The starting design is a 67-residue minibinder modelled against a lysozyme inhibitor of the LprI family from Pseudomonadota, whose sequence here may cover only one domain.

Target: MYIPCQRISWMLGTAMSMALPSAQAATACEDKAQNQAQLTACAAADLKQANARLNQLYREMQTRLSGDQRTVKLLVDAQKKWLGFRDAECALQTVRTTGGSIQSMNVASCLAALTQSRAKDFENLLGCSLAAGEQERASCAIPREASR

Starting binder: GLNLNANEERIYFKFLKVSLPPEVRKALIEGDPEYREYAVKLIMKDIAIKSEEDARELLEMFIESLR

In silico complex, binder last:
């Protein structure tokens, strides 16, 4: 087991580098839903939107790294592992509702929340160069403009 | 006992709110035992909570959220 820098303060044993899942606020779609099928459709739409946002950020990062194949390979590998983690984590988090009619909504909601959290991580990586001076920009993993 | 994270609680309460019409929710708040048994069975079936004690705990949490 690796010990990433900022694992959580959780019961554990408490030292994994995983961010804690954020509580997800109710959406306008959920607030208007009048039955289970509509709630499930809301969760699916949230996941679709979260995936689209994450993919947009991922493409921007690849564009900024176009001249830096070593860092692109690190990004690609991290994202592949993160997708595997997301799917496994949501299978775990929703295991006790297996067999209930709520299952597809519960899984989609979990996947959306983790995807939104990953999108925030990518936003932070992309924003590093905006806050830094010239020398500090050189230390950011993702430069502000495409690498030469 | 029943330990729900914030996302589980939101999802389960939203499901219960659409599955239990307003007149049923009012009866639950008033302590109607027949409606309480119906809601417990719905929780065990549709949320797949296997423990009747846990299903009753979730129901009490939901009723409290309506107050």
């Amino acid at each position: 087991m690796y010990i990433p820098c900022q694992r959580i303060s959780w019961m554990l044993g408490t030292a994994m580098s995983m961010a804690l899942p954020s509580a997800q606020a109710a959406t306008a779609c959920e607030d208007k839903a009048q039955n289970q099928a509509q709630l499930t459709a809301c969760a699916a739409a949230d996941l679709k939107q979260a995936n689209a946002r994450l993919n947009q950020l991922y493409r921007e990062m690849q564009t900024r790294l176009s001249g830096d194949q070593r860092t692109v390979k690190l990004l690609v590998d991290a994202q592949k592992k993160w997708l595997g983690f997301r799917d496994a984590e949501c299978a775990l988090q929703t295991v006790r509702t297996t067999g209930g009619s709520i299952q597809s909504m519960n899984v989609a909601s979990c996947l959306a929340a983790l995807t939104q959290s990953r999108a925030k991580d990518f936003e932070n990586l992309l924003g590093c160069s905006l806050a830094a001076g010239e020398q500090e920009r050189a230390s950011c993993a993702i430069p502000r403009e495409a690498s030469r | 006992g029943l330990n729900l994270n914030a996302n589980e609680e939101r999802i389960y309460f939203k499901f219960l709110k659409v599955s239990l019409p307003p007149e049923v929710r009012k009866a639950l708040i008033e302590g109607d035992p027949e409606y309480r048994e119906y809601a417990v069975k719905l929780i065990m079936k549709d949320i797949a909570i296997k423990s009747e004690e846990d299903a009753r705990e979730l129901l009490e949490m939901f009723i409290e959220s309506l107050r």

The binder's first helix supplies most of the interface. Its I11, Y12, F15 and V18 lie against a target surface that includes Q36, L39, T97, I102 and M105, while its E8, R10 and K14 form salt bridges with target R96, E30 and D31, respectively. From the third helix, binder D46 hydrogen bonds to target S101 and I102, and nearby binder A48 rests on target T97.

All structures are predicted, and each effect comes from comparing computed interfaces, with nothing measured. Every mutant is made from, and judged against, the working design, meaning the best one so far.

## Mutant 1: E64F

Q: Binder E64, in the fourth helix, has no lasting contact with the target. What does E64F do?

A: Predicted binding is essentially unchanged. F64 makes no lasting contact either, so trading a charge for an aromatic ring probably happens too far from the target to matter.

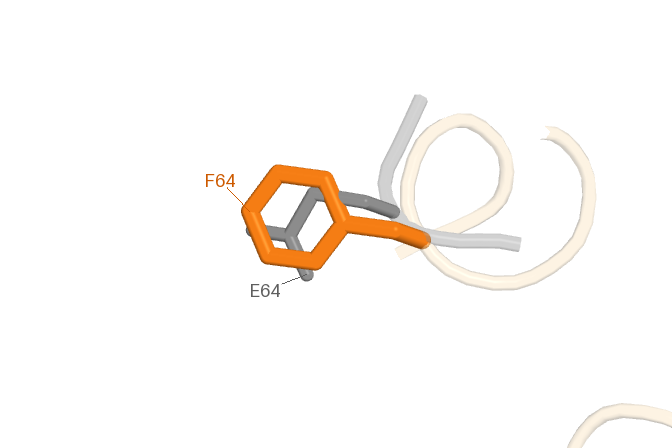
E64F has no target residue near enough to draw; throughout the close-ups, the old side chain is gray, the new one orange and target residues blue. The close-ups each come from a single predicted structure, whose polar contacts are dashed; the text counts only contacts that most of the models share.

## Mutant 2: N5T

Q: Binder N5, in the loop before the first helix, grazes target Q93. How does N5T fare?

A: Predicted affinity stays about level. The binder shifts its pose and T5 has no consistent partner, suggesting that the touch on Q93 contributes little.

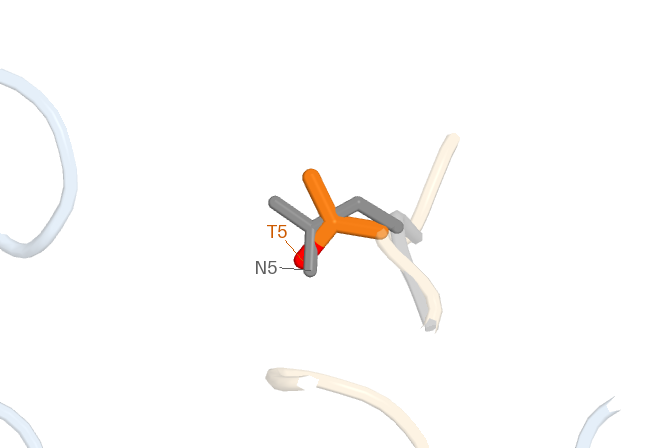
N5T, with the old binder overlaid on the new pose and no target residue close enough to show.

## Mutant 3: N3Q

Q: In the same loop, binder N3 lightly touches target R96. What follows from the longer amide of N3Q?

A: The mutant is predicted to bind about as well as the working design. Q3 hydrogen bonds to R96 through its backbone, but such a bond at the edge of the interface apparently adds little.

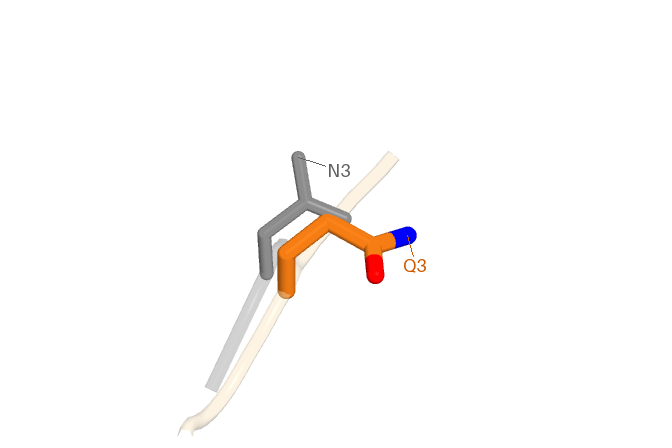
N3Q, with the old binder superimposed on the new pose and no target residue within drawing range.

## Mutant 4: I47V

Q: Binder I47, in the third helix, brushes target R96, T97 and I102. Does shortening it with I47V matter?

A: The substitution is computed to be neutral. Valine keeps the same light contacts, so the extra carbon of isoleucine seems dispensable.

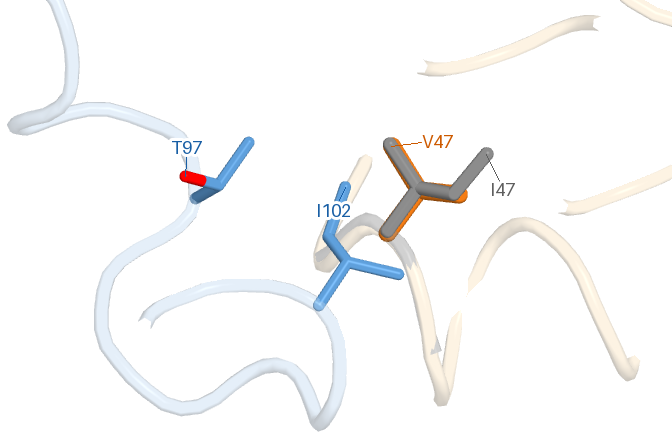
I47V beside target T97 and I102.

## Mutant 5: A48L

Q: Binder A48, in the loop after the third helix, sits against target T97. What is the effect of A48L?

A: It is predicted to diminish binding. The mutant has no reliable placement on the target, so its contacts cannot be read. One plausible cause is that leucine needs more room than the target loop around T97 leaves.

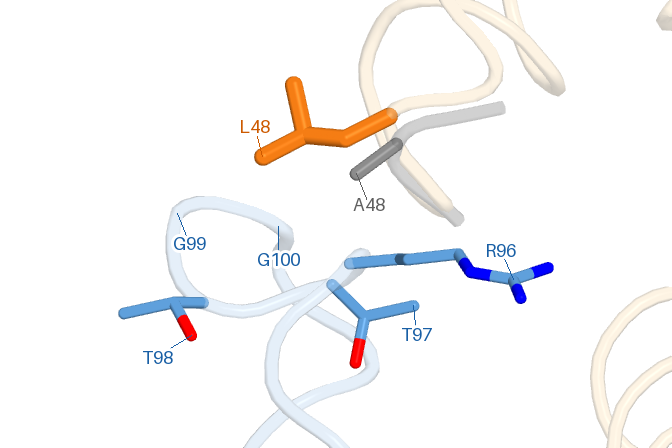
A48L and the target loop from R96 to G100.

## Mutant 6: E8N

Q: Binder E8, in the first helix, forms a salt bridge with target R96. What happens when E8N removes the charge?

A: Predicted binding hardly moves, although N8 loses the bridge and finds no regular partner. Exposed ion pairs often give little net benefit because water competes for both charges, which may be the case here.

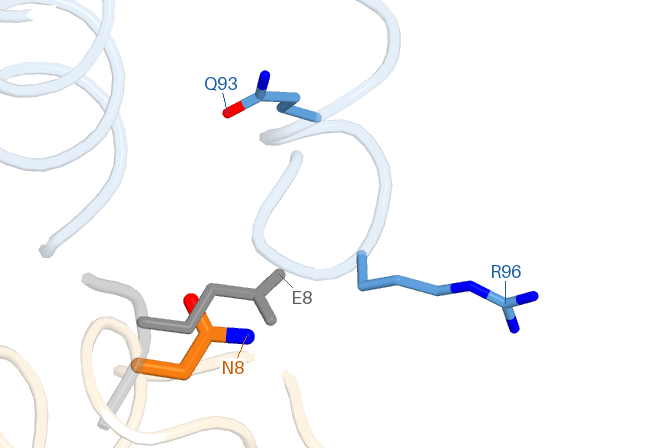
E8N near target Q93 and R96.

## Mutant 7: I11F

Q: Binder I11, in the first helix, nestles against target I102, M105 and S109. How does I11F compare?

A: Predicted affinity is lower, and the docking becomes uncertain. Both side chains are hydrophobic, so shape is the likely issue: a broad, rigid ring may not fit where branched isoleucine does.

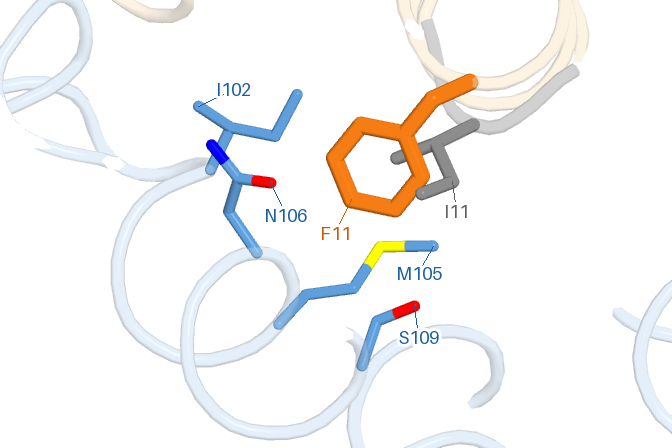
I11F among target I102, M105, N106 and S109.

## Mutant 8: L4E

Q: Binder L4, in the opening loop, makes glancing contact with target R96. What comes of placing an acid there with L4E?

A: The substitution is computed to be unfavorable. No dependable pose emerges, so there is no evidence of a salt bridge to R96. The faint original contact does not explain the loss; leucine may help hold the binder's own loop in place.

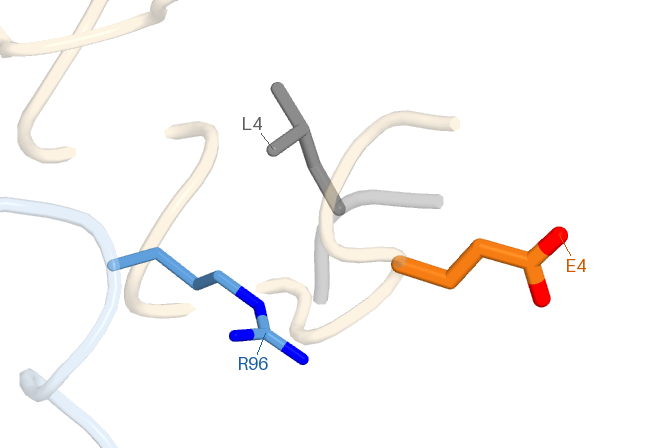
L4E next to target R96.

## Mutant 9: A48P

Q: Binder A48 still lies on target T97. What does A48P do to this loop position?

A: The mutant is predicted to bind far worse, with no trustworthy arrangement of the complex. Proline restricts the backbone and removes its amide hydrogen, which could distort the stretch carrying binder D46. Like leucine, it is also bulkier than alanine.

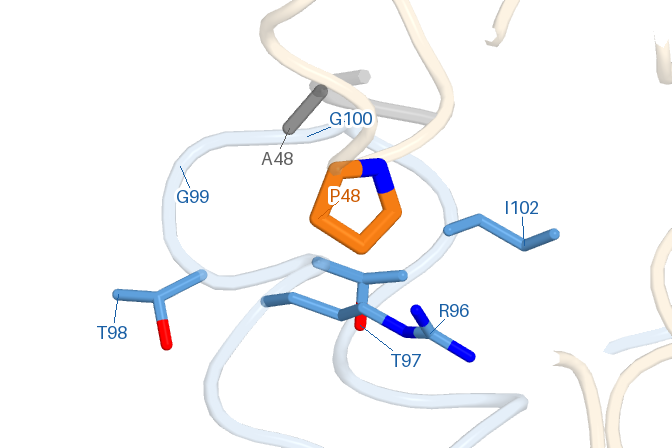
A48P, overlaid on the earlier design's pose, with target R96 to G100 and I102.

## Mutant 10: F15Q

Q: Binder F15, in the first helix, presses against target Q36 and I102. What is the result of F15Q?

A: Predicted binding is reduced. Q15 still meets both residues and adds a hydrogen bond to Q36. That bond apparently cannot repay the loss of the ring's broad nonpolar surface.

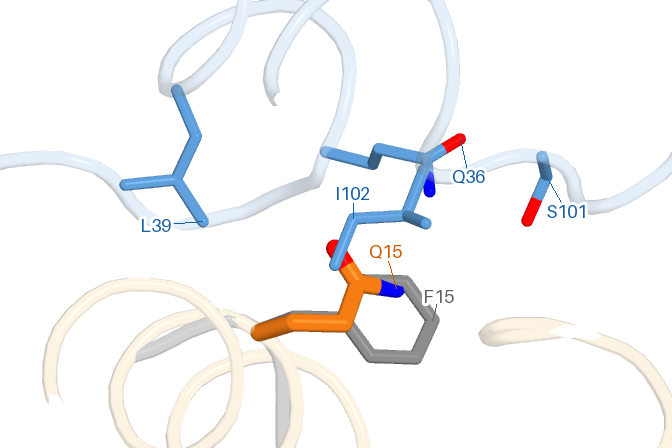
F15Q with target Q36, L39, S101 and I102.

## Mutant 11: Y12D

Q: Binder Y12, in the first helix, covers target T97 and I102. How does Y12D perform?

A: Predicted affinity is much lower, and the binder cannot be placed with confidence. Aspartate probably fails to cover this largely nonpolar patch, and its charge would be costly to shield from water.

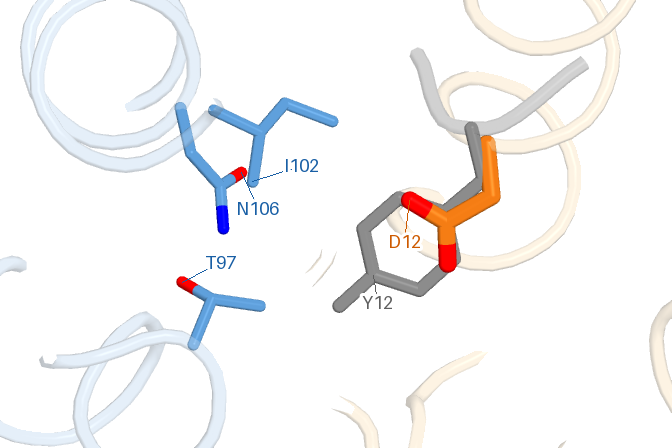
Y12D, set onto the earlier design's pose, with target T97, I102 and N106.

## Mutant 12: A48E

Q: What happens when A48E puts a long acidic side chain where binder A48 meets target T97?

A: This mutant is predicted to bind worse, and its pose is unresolved. Leucine, proline and glutamate differ in chemistry but all exceed alanine in size, so limited space is the simplest shared explanation.

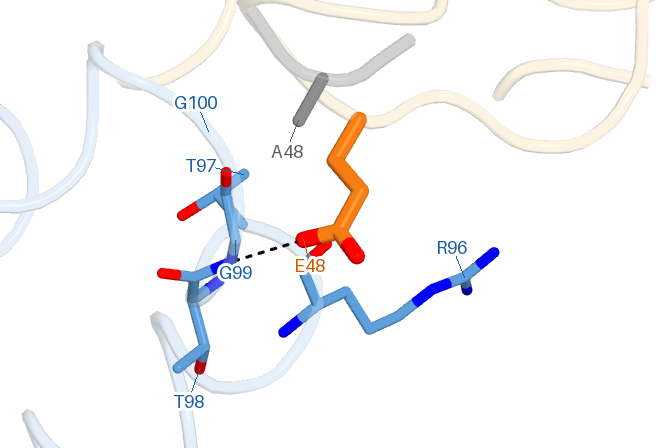
A48E alongside target R96, T97, T98, G99 and G100.

## Mutant 13: F15Y

Q: Binder F15 contacts target Q36 and I102. What does adding a hydroxyl through F15Y change?

A: It is predicted to boost binding. Y15 keeps those contacts, extends to target S101 and M105, and hydrogen bonds to Q36, S101 and the backbone of S101 and I102. Binder V18, S19 and D46 also gain contacts with Q36, while binder I11 loses its contact with I102.

Unlike glutamine, tyrosine offers a polar tip while retaining the ring, which likely suits a site lined by both nonpolar and hydrogen-bonding groups. F15Y enters the working design.

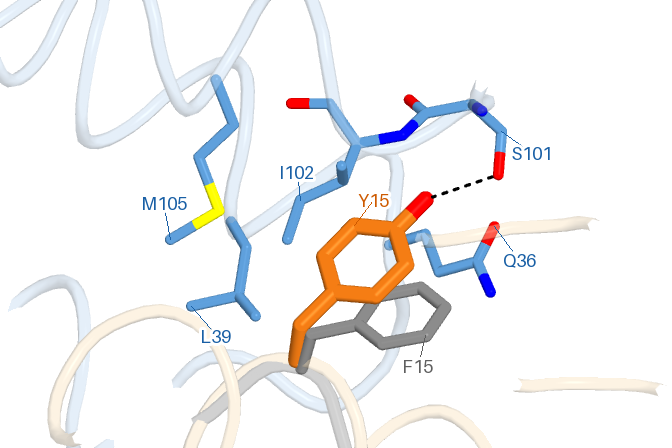
F15Y amid target Q36, L39, S101, I102 and M105.

## Mutant 14: Y12F

Q: Binder Y12 lies over target T97 and I102. With F15Y in place, what does removing its hydroxyl through Y12F do?

A: Predicted binding is improved. F12 rests on the same residues, and hydrogen bonds appear elsewhere, from the binder's N3 backbone to target R96 and from binder N7 and R10 to target S109.

The local contacts alone do not explain the gain. Taken with Y12D, it suggests that this patch prefers a nonpolar ring, with nothing to offer a hydroxyl. Y12F is carried forward.

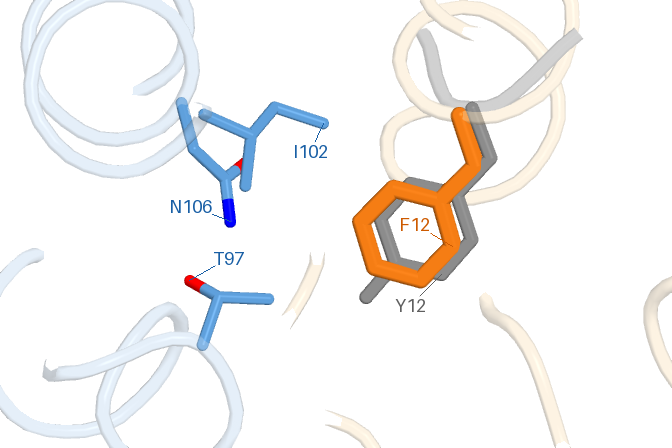
Y12F against target T97, I102 and N106.

## Mutant 15: N7R

Q: Binder N7, near the start of the first helix, now hydrogen bonds to target S109. How does N7R fare?

A: The substitution is computed to be favorable. R7 keeps a bond to S109, adds bonds to the side chain and backbone of target N106, and lies along S109 and C110. Nearby, binder I11 gains contact with target N106 and binder Y15 with target L39, although binder R10 gives up a bond to S109.

Arginine's length and multiple hydrogen-bond donors probably let it engage more of this target helix than asparagine can. N7R joins the working design.

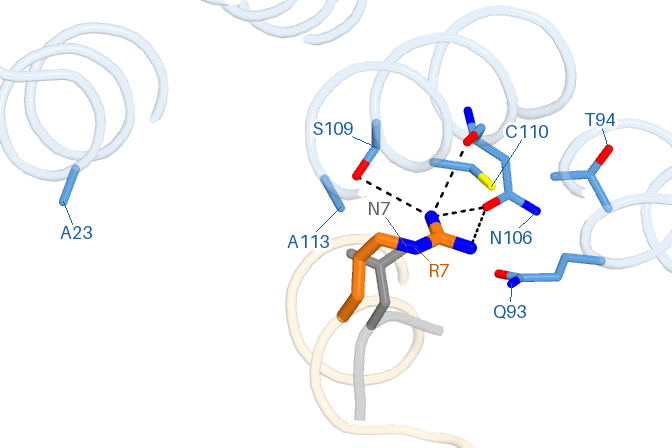
N7R with surrounding target residues, including Q93, T94, N106, S109 and C110.

## Mutant 16: Y15N

Q: Binder Y15 touches target Q36, L39, S101, I102 and M105, with hydrogen bonds to Q36, S101 and the backbone of S101 and I102. What does Y15N do?

A: Predicted affinity is far lower. N15 retains only the contact with I102, and binder I11 and V18 lose their contacts with target N106 and Q36, respectively. New contacts from binder I11 to I102 and binder D46 to S101 do not compensate. Asparagine is presumably too short to fill the site or reach tyrosine's polar partners.

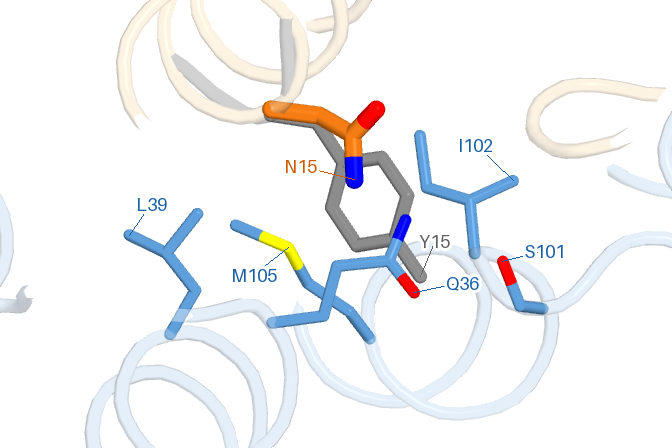
Y15N facing target Q36, L39, S101, I102 and M105.

## What this target wants

The best design carries N7R/Y12F/F15Y. It is predicted to bind far better than the starting design, with a confidently modelled interface.

Final binder: GLNLNAREERIFFKYLKVSLPPEVRKALIEGDPEYREYAVKLIMKDIAIKSEEDARELLEMFIESLR

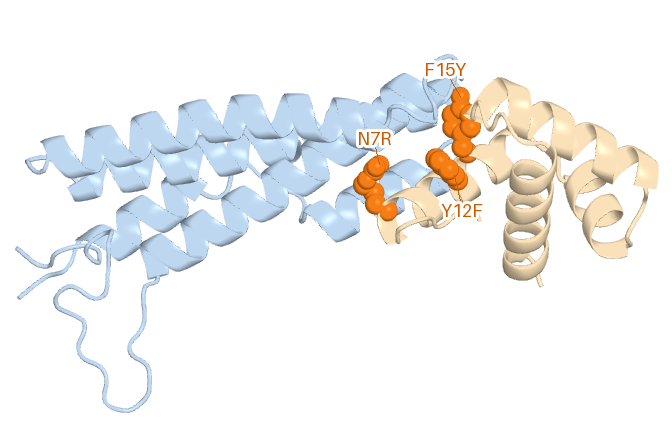
The final complex, with the target pale blue, the binder pale orange and the side chains that differ from the start as orange spheres.

The predictions favor an interface carried by the binder's first helix. Position 15 does best with tyrosine, whose ring meets target L39, I102 and M105 while its polar tip can reach the Q36 and S101 region. Position 12 prefers phenylalanine over target T97 and I102, position 11 keeps isoleucine against target M105, N106 and S109, and position 7 benefits from arginine reaching target N106 and S109. Binder R10, K14, V18 and D46 also make contacts, but their alternatives are untested.

The tested substitutions at binder positions 3, 5, 8, 47 and 64 make little predicted difference. The predictions argue against amides replacing the ring at 15, acids at 4 or 12, phenylalanine at 11, and side chains bulkier than alanine at 48, especially proline.